Fitting a minibinder to calmodulin

This site on calmodulin from Eimeriidae poses a mixed chemical problem. It offers a nonpolar surface rich in leucine and phenylalanine, bordered by charged side chains and exposed loop backbone. A binder has to cover the oily part while accommodating the polar groups around it.

Target sequence: MATESSIASAFAAAAKGQSSFPVGQLATAARAAGASPSLAEVKRFGDKCGASVGAAAFKEFCMQTSHKDSEEDLLALFEAMDLQLTGKVKKKDIKKCLLTFGEPLTQQEADAVLDELFPEEEDIPYQVFIQKLLL

Starting binder sequence: MLSPDQRTRLRREVRESGLILPDMALAGYYGVPPSPRLRRFMEAVGVETHEELLAYVLERQRELDEGAQ

The starting binder has 69 residues and three helices, and the first helix makes most of its contacts. All structures and binding effects here are predicted by computation, not measured in a laboratory. Each mutant is made from, and compared with, the best design so far, called the template.

Problem: Binder Val14, in the first helix, rests against the target's Phe78 and Leu133. How does V14Y fare?

Solution: The mutant ranks worse, so valine stays. Its placement on the target is uncertain, but a large ring with a polar tip probably fits poorly among these nonpolar side chains.

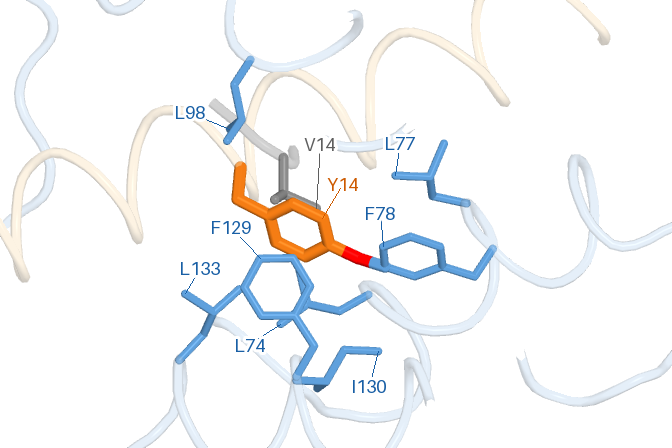
V14Y near target Phe78, Leu133 and their neighbours, with the old side chain gray, the new one orange and target residues blue. Only one of the repeated predictions is pictured each time, with dashes for its possible hydrogen bonds; the text goes by what most predictions agree on, which may be fewer bonds.

Problem: Binder Leu2, in the opening loop, lies against target Val113, Glu116 and Leu117. What does L2Q do?

Solution: It ranks worse and is dropped. No reliable arrangement of the complex emerges. Glutamine's amide is likely a poor substitute for leucine as cover for the target's valine and leucine.

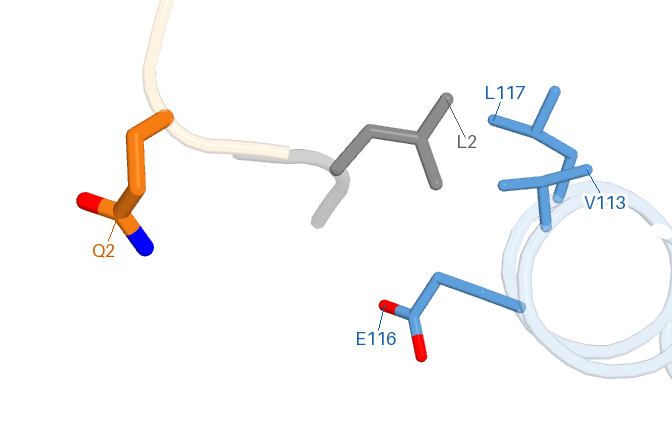
L2Q laid onto the earlier design's pose, beside target Val113, Glu116 and Leu117.

Problem: Binder Ser17, in the first helix, touches target Cys97 and Phe101. What follows from S17A?

Solution: This mutant ranks better and becomes the template. Ala17 meets target Leu77 and Phe101. Binder Arg11 and Val14 gain contact with target Leu74, and binder Arg15 with target Asp73, while binder Leu19 leaves target Leu77, Phe78 and Met81. A compact methyl group plausibly suits this oily spot and lets the helix settle differently.

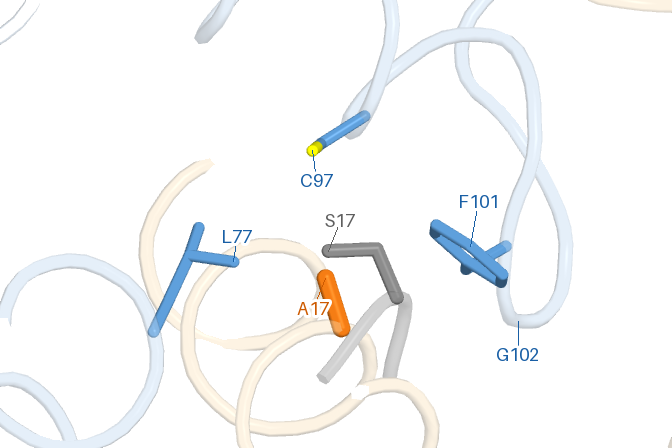
S17A with target Leu77, Cys97, Phe101 and Gly102.

Problem: Binder Ala17 now sits against target Leu77 and Phe101. How does A17M compare?

Solution: Methionine ranks worse, and alanine remains. Met17 touches target Cys97 and Phe101 but not Leu77. Binder Val14 gains target Phe129, yet the recent contacts with target Leu74 and Asp73 disappear. The longer side chain seems to shift the helix from its preferred seat.

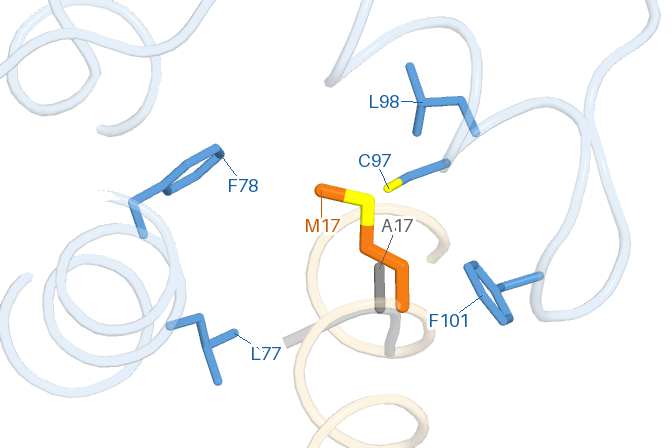
A17M among target Leu77, Phe78, Cys97, Leu98 and Phe101.

Problem: Binder Pro33 lies in a loop and makes no consistent contact with the target. Does P33E matter?

Solution: The ranking is about the same, and the template stands. Glutamate also stays clear of the target, so its charge presumably has little to act on.

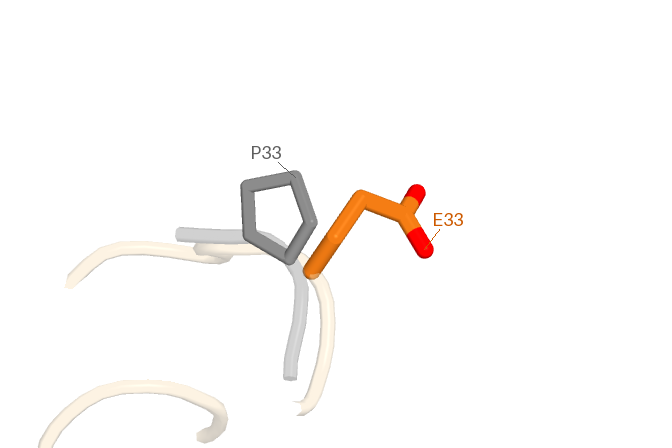
P33E, with no target residue near enough to draw.

Problem: Binder Ala17 presents its methyl group to target Leu77 and Phe101. What happens with A17G?

Solution: The mutant ranks far worse and is discarded. Its position on the target cannot be predicted with confidence. Glycine removes the methyl group and tends to loosen helices, and either effect could contribute.

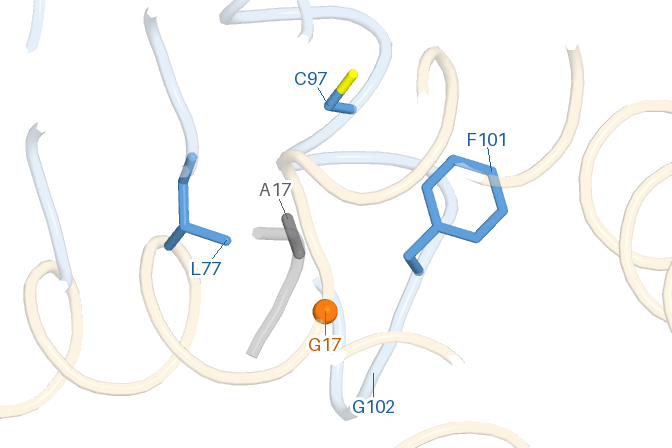
A17G beside target Leu77, Cys97 and Phe101.

Problem: Binder Gln61, in the third helix, only grazes target Lys96 and Thr100. How does Q61F rank?

Solution: It ranks better and is carried forward. Phe61 lies against target Lys96, Thr100 and Phe101, although binder Phe41 loses target Gly102 and binder Val57 loses target Thr100. The ring probably helps by covering the lysine's hydrocarbon stem, the threonine's methyl group and the neighbouring aromatic ring.

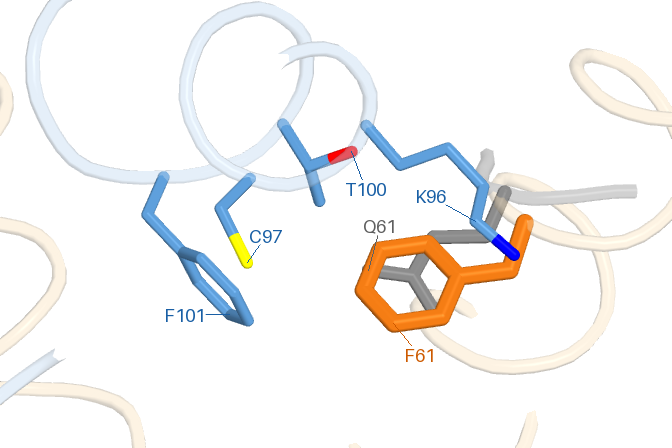
Q61F with target Lys96, Cys97, Thr100 and Phe101.

Problem: Binder Thr8, in the first helix, contacts target Arg31 and Ser36. What is the effect of T8A?

Solution: The ranking hardly moves, so threonine is kept. Ala8 retains target Arg31 but not Ser36, and binder Arg9 loses target Leu105. Those lost contacts appear to count for little.

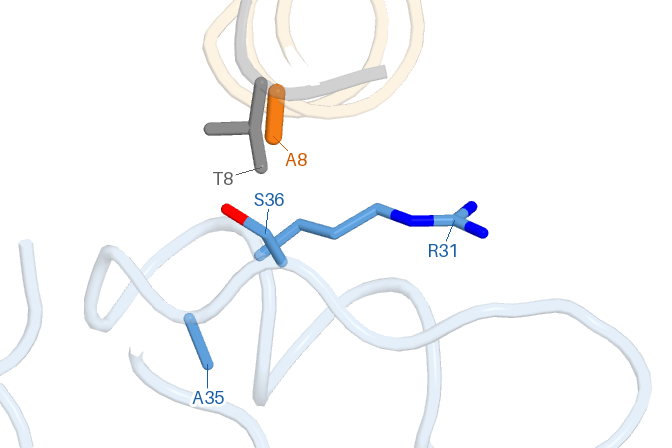
T8A near target Arg31, Ala35 and Ser36.

Problem: Binder Phe61 covers target Lys96, Thr100 and Phe101. Where does F61G leave the design?

Solution: It ranks far worse, and phenylalanine stays. Gly61 just brushes target Lys96, while binder Asp65 loses its close fit against that lysine and binder Arg15 parts from target Asp73. Together with the glutamine comparison, this suggests that broad nonpolar cover matters here, though glycine may also weaken the helix.

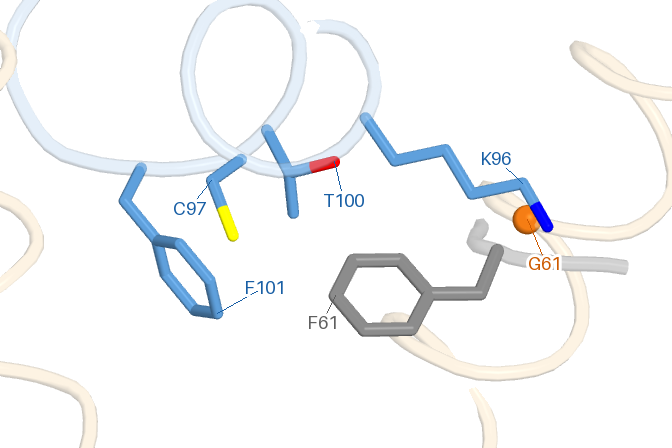
F61G opposite target Lys96, Thr100 and Phe101.

Problem: Binder Pro4, at the start of the first helix, has no regular partner on the target. What comes of P4D?

Solution: The two rank about equally, and the edit is not adopted. Asp4 skims target Arg31 and Ala32. An acid could pair with the arginine, but this contact is probably too slight to help.

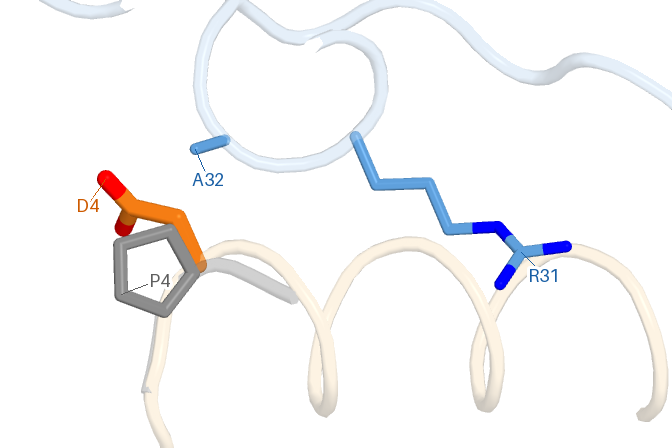
P4D near target Arg31 and Ala32.

Problem: Binder Leu21, in the first helix, leans on target Phe101. How does L21I compare?

Solution: The mutant ranks level with the template, which keeps leucine. Ile21 touches the same target ring, suggesting that either nonpolar shape serves.

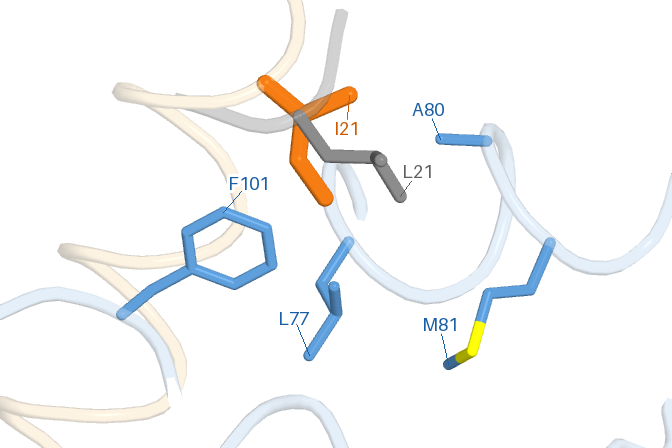
L21I with target Leu77, Ala80, Met81 and Phe101.

Problem: Binder Arg12, in the first helix, lies along target loop residues Pro37 and Ser38. What does R12N bring?

Solution: Asparagine ranks better, and this mutant is the new template. Asn12 forms hydrogen bonds to the backbone of target Ser36 and Pro37. Binder Asp5 and Arg11 gain hydrogen bonds to target Thr28 and Ser36 respectively, and binder Arg9 reaches target Leu39. Binder Arg7 loses its fit against target Leu133, as does binder Arg15 against target Asp73. The short amide likely matches the loop backbone and lets this stretch of helix draw closer.

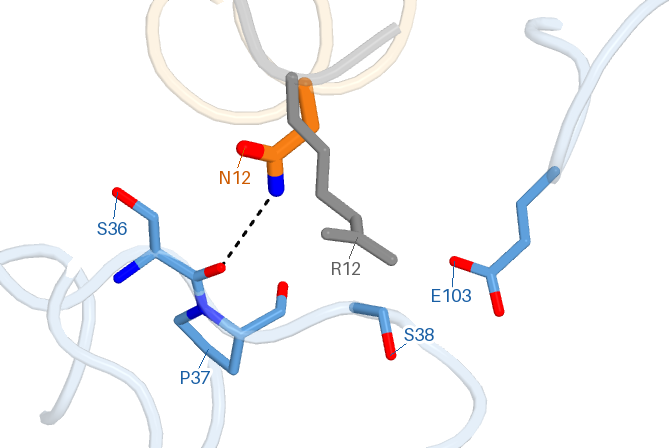
R12N beside target Ser36, Pro37, Ser38 and Glu103.

Problem: Binder Glu43, in the second helix, makes no lasting target contact. What does E43A change?

Solution: Very little changes in the ranking, and glutamate is retained. Alanine is likewise out of contact, so this charge seems unimportant to the interface.

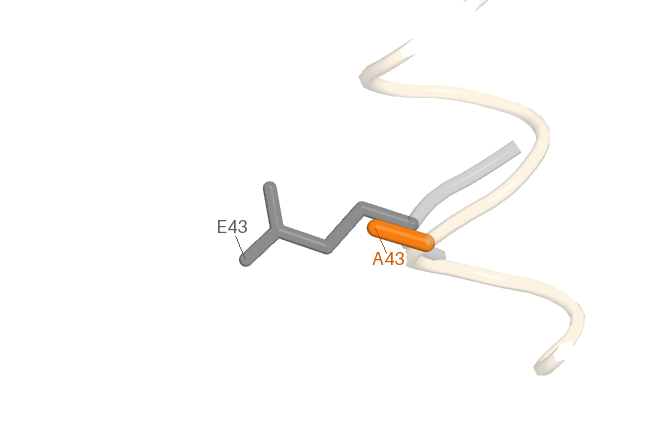
E43A, with no target residue within drawing range.

Problem: Binder Glu13, in the first helix, touches target Gly102, Glu103 and Leu105. It forms a hydrogen bond to the backbone of target Glu103 and sits near that residue's negative charge. How does E13Q fare?

Solution: The mutant ranks worse and is set aside. Gln13 removes the like-charge pairing and forms hydrogen bonds to the backbone of target Leu98, Phe101 and Glu103. However, binder Arg9 loses its bonds to the backbone of target Glu103 and Pro104, along with its contact with target Leu39. The glutamate may help hold that arginine, one helical turn away, in position.

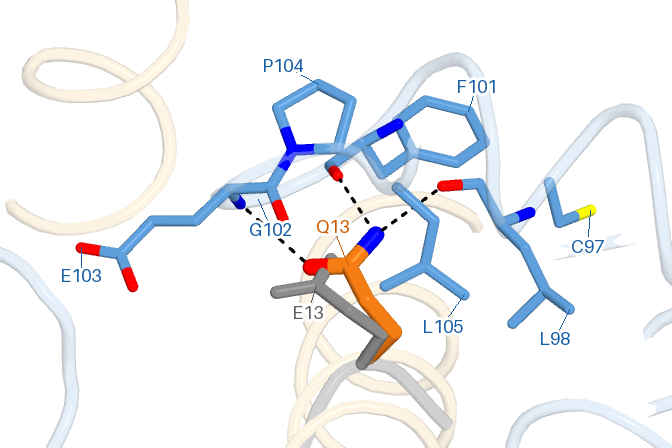
E13Q with target Leu98, Phe101, Glu103, Pro104 and Leu105.

Problem: Binder Val32 is a loop residue with no dependable target contact. Does V32A alter the ranking?

Solution: It ranks much the same, so the template is unchanged. Ala32 does not engage the target either, which probably explains the tie.

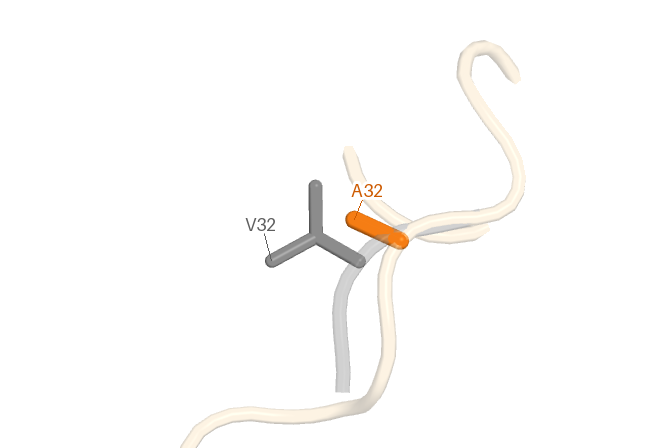
V32A, with no target residue close enough to show.

Problem: Binder Leu26 belongs to the first helix but does not regularly touch the target. What is the result of L26A?

Solution: No real difference in rank appears, and leucine stays. Alanine is also off the interface, so the trimming apparently uncovers nothing important there.

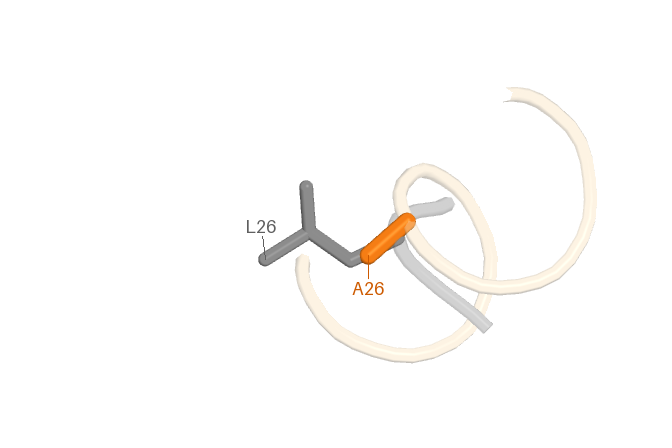
L26A, with no target residue nearby to display.

Problem: Binder Arg7, in the first helix, forms a hydrogen bond to the backbone of target Lys132. How does R7Y do?

Solution: The mutant ranks alongside the template and is not taken up. Tyr7 rests on target Leu133 and Leu135 and forms hydrogen bonds to their backbone, while binder Arg15 gains target His67. The contacts alone do not explain why these additions bring no advantage.

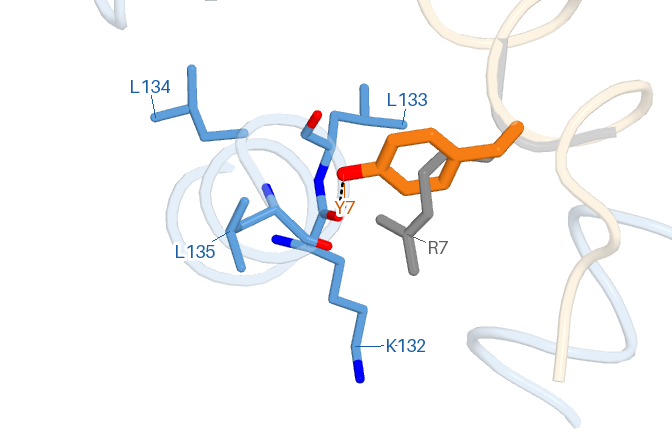
R7Y near target Lys132, Leu133, Leu134 and Leu135.

Problem: Binder Ala17 still contacts target Leu77 and Phe101. What does A17T do?

Solution: Threonine ranks about even with alanine, which is kept. Thr17 preserves both contacts, though binder Arg11 loses its hydrogen bond to target Ser36. Unlike serine, threonine carries a methyl group, so a compact side chain with some nonpolar surface may be what this position needs.

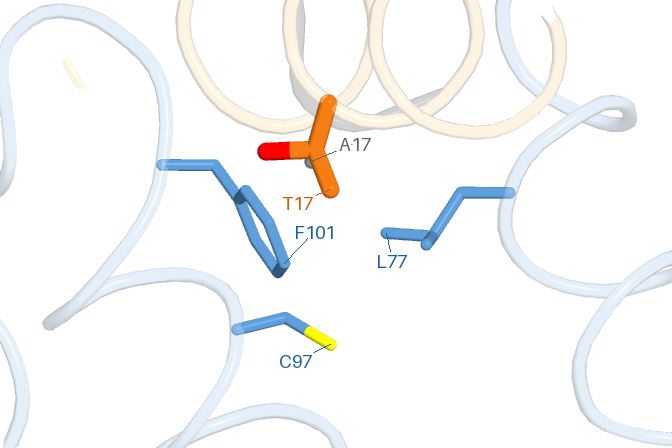
A17T with target Leu77, Cys97 and Phe101.

The best design carries S17A, Q61F and R12N. It ranks far better than the starting binder, and its interface is predicted with confidence.

Final binder sequence: MLSPDQRTRLRNEVREAGLILPDMALAGYYGVPPSPRLRRFMEAVGVETHEELLAYVLERFRELDEGAQ

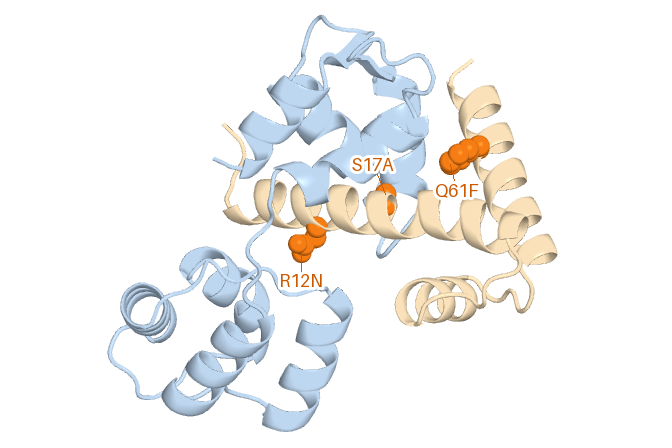
The whole final complex, with the target pale blue, the binder pale orange and the side chains that differ from the start as orange spheres.

For this target, the predictions favor a first helix that fits the nonpolar surface closely. Binder position 17 prefers a small, methyl-bearing side chain, alanine or threonine, against target Leu77 and Phe101. Binder Val14 meets target Leu74, Phe78 and Leu133, and binder Leu2 covers target Val113 and Leu117. Leucine or isoleucine serves at binder position 21. On the third helix, the predictions favor phenylalanine at position 61, across target Lys96, Thr100 and Phe101.

At the polar border, they favor asparagine at binder position 12, bonded to the backbone of target Ser36 and Pro37, and glutamate at position 13, which may support binder Arg9. Binder Leu10 adds nonpolar contact in the model, and salt bridges join binder Arg9 to target Glu109 and binder Arg11 and Arg15 to target Asp69, though no edit tests these residues directly.

The binder choices to avoid, as predicted, are glycine at 17 or 61 above all, then methionine or serine at 17, tyrosine at 14, and glutamine at 2 or 13. The edits tried away from the interface, at 26, 32, 33 and 43, make little difference to predicted binding.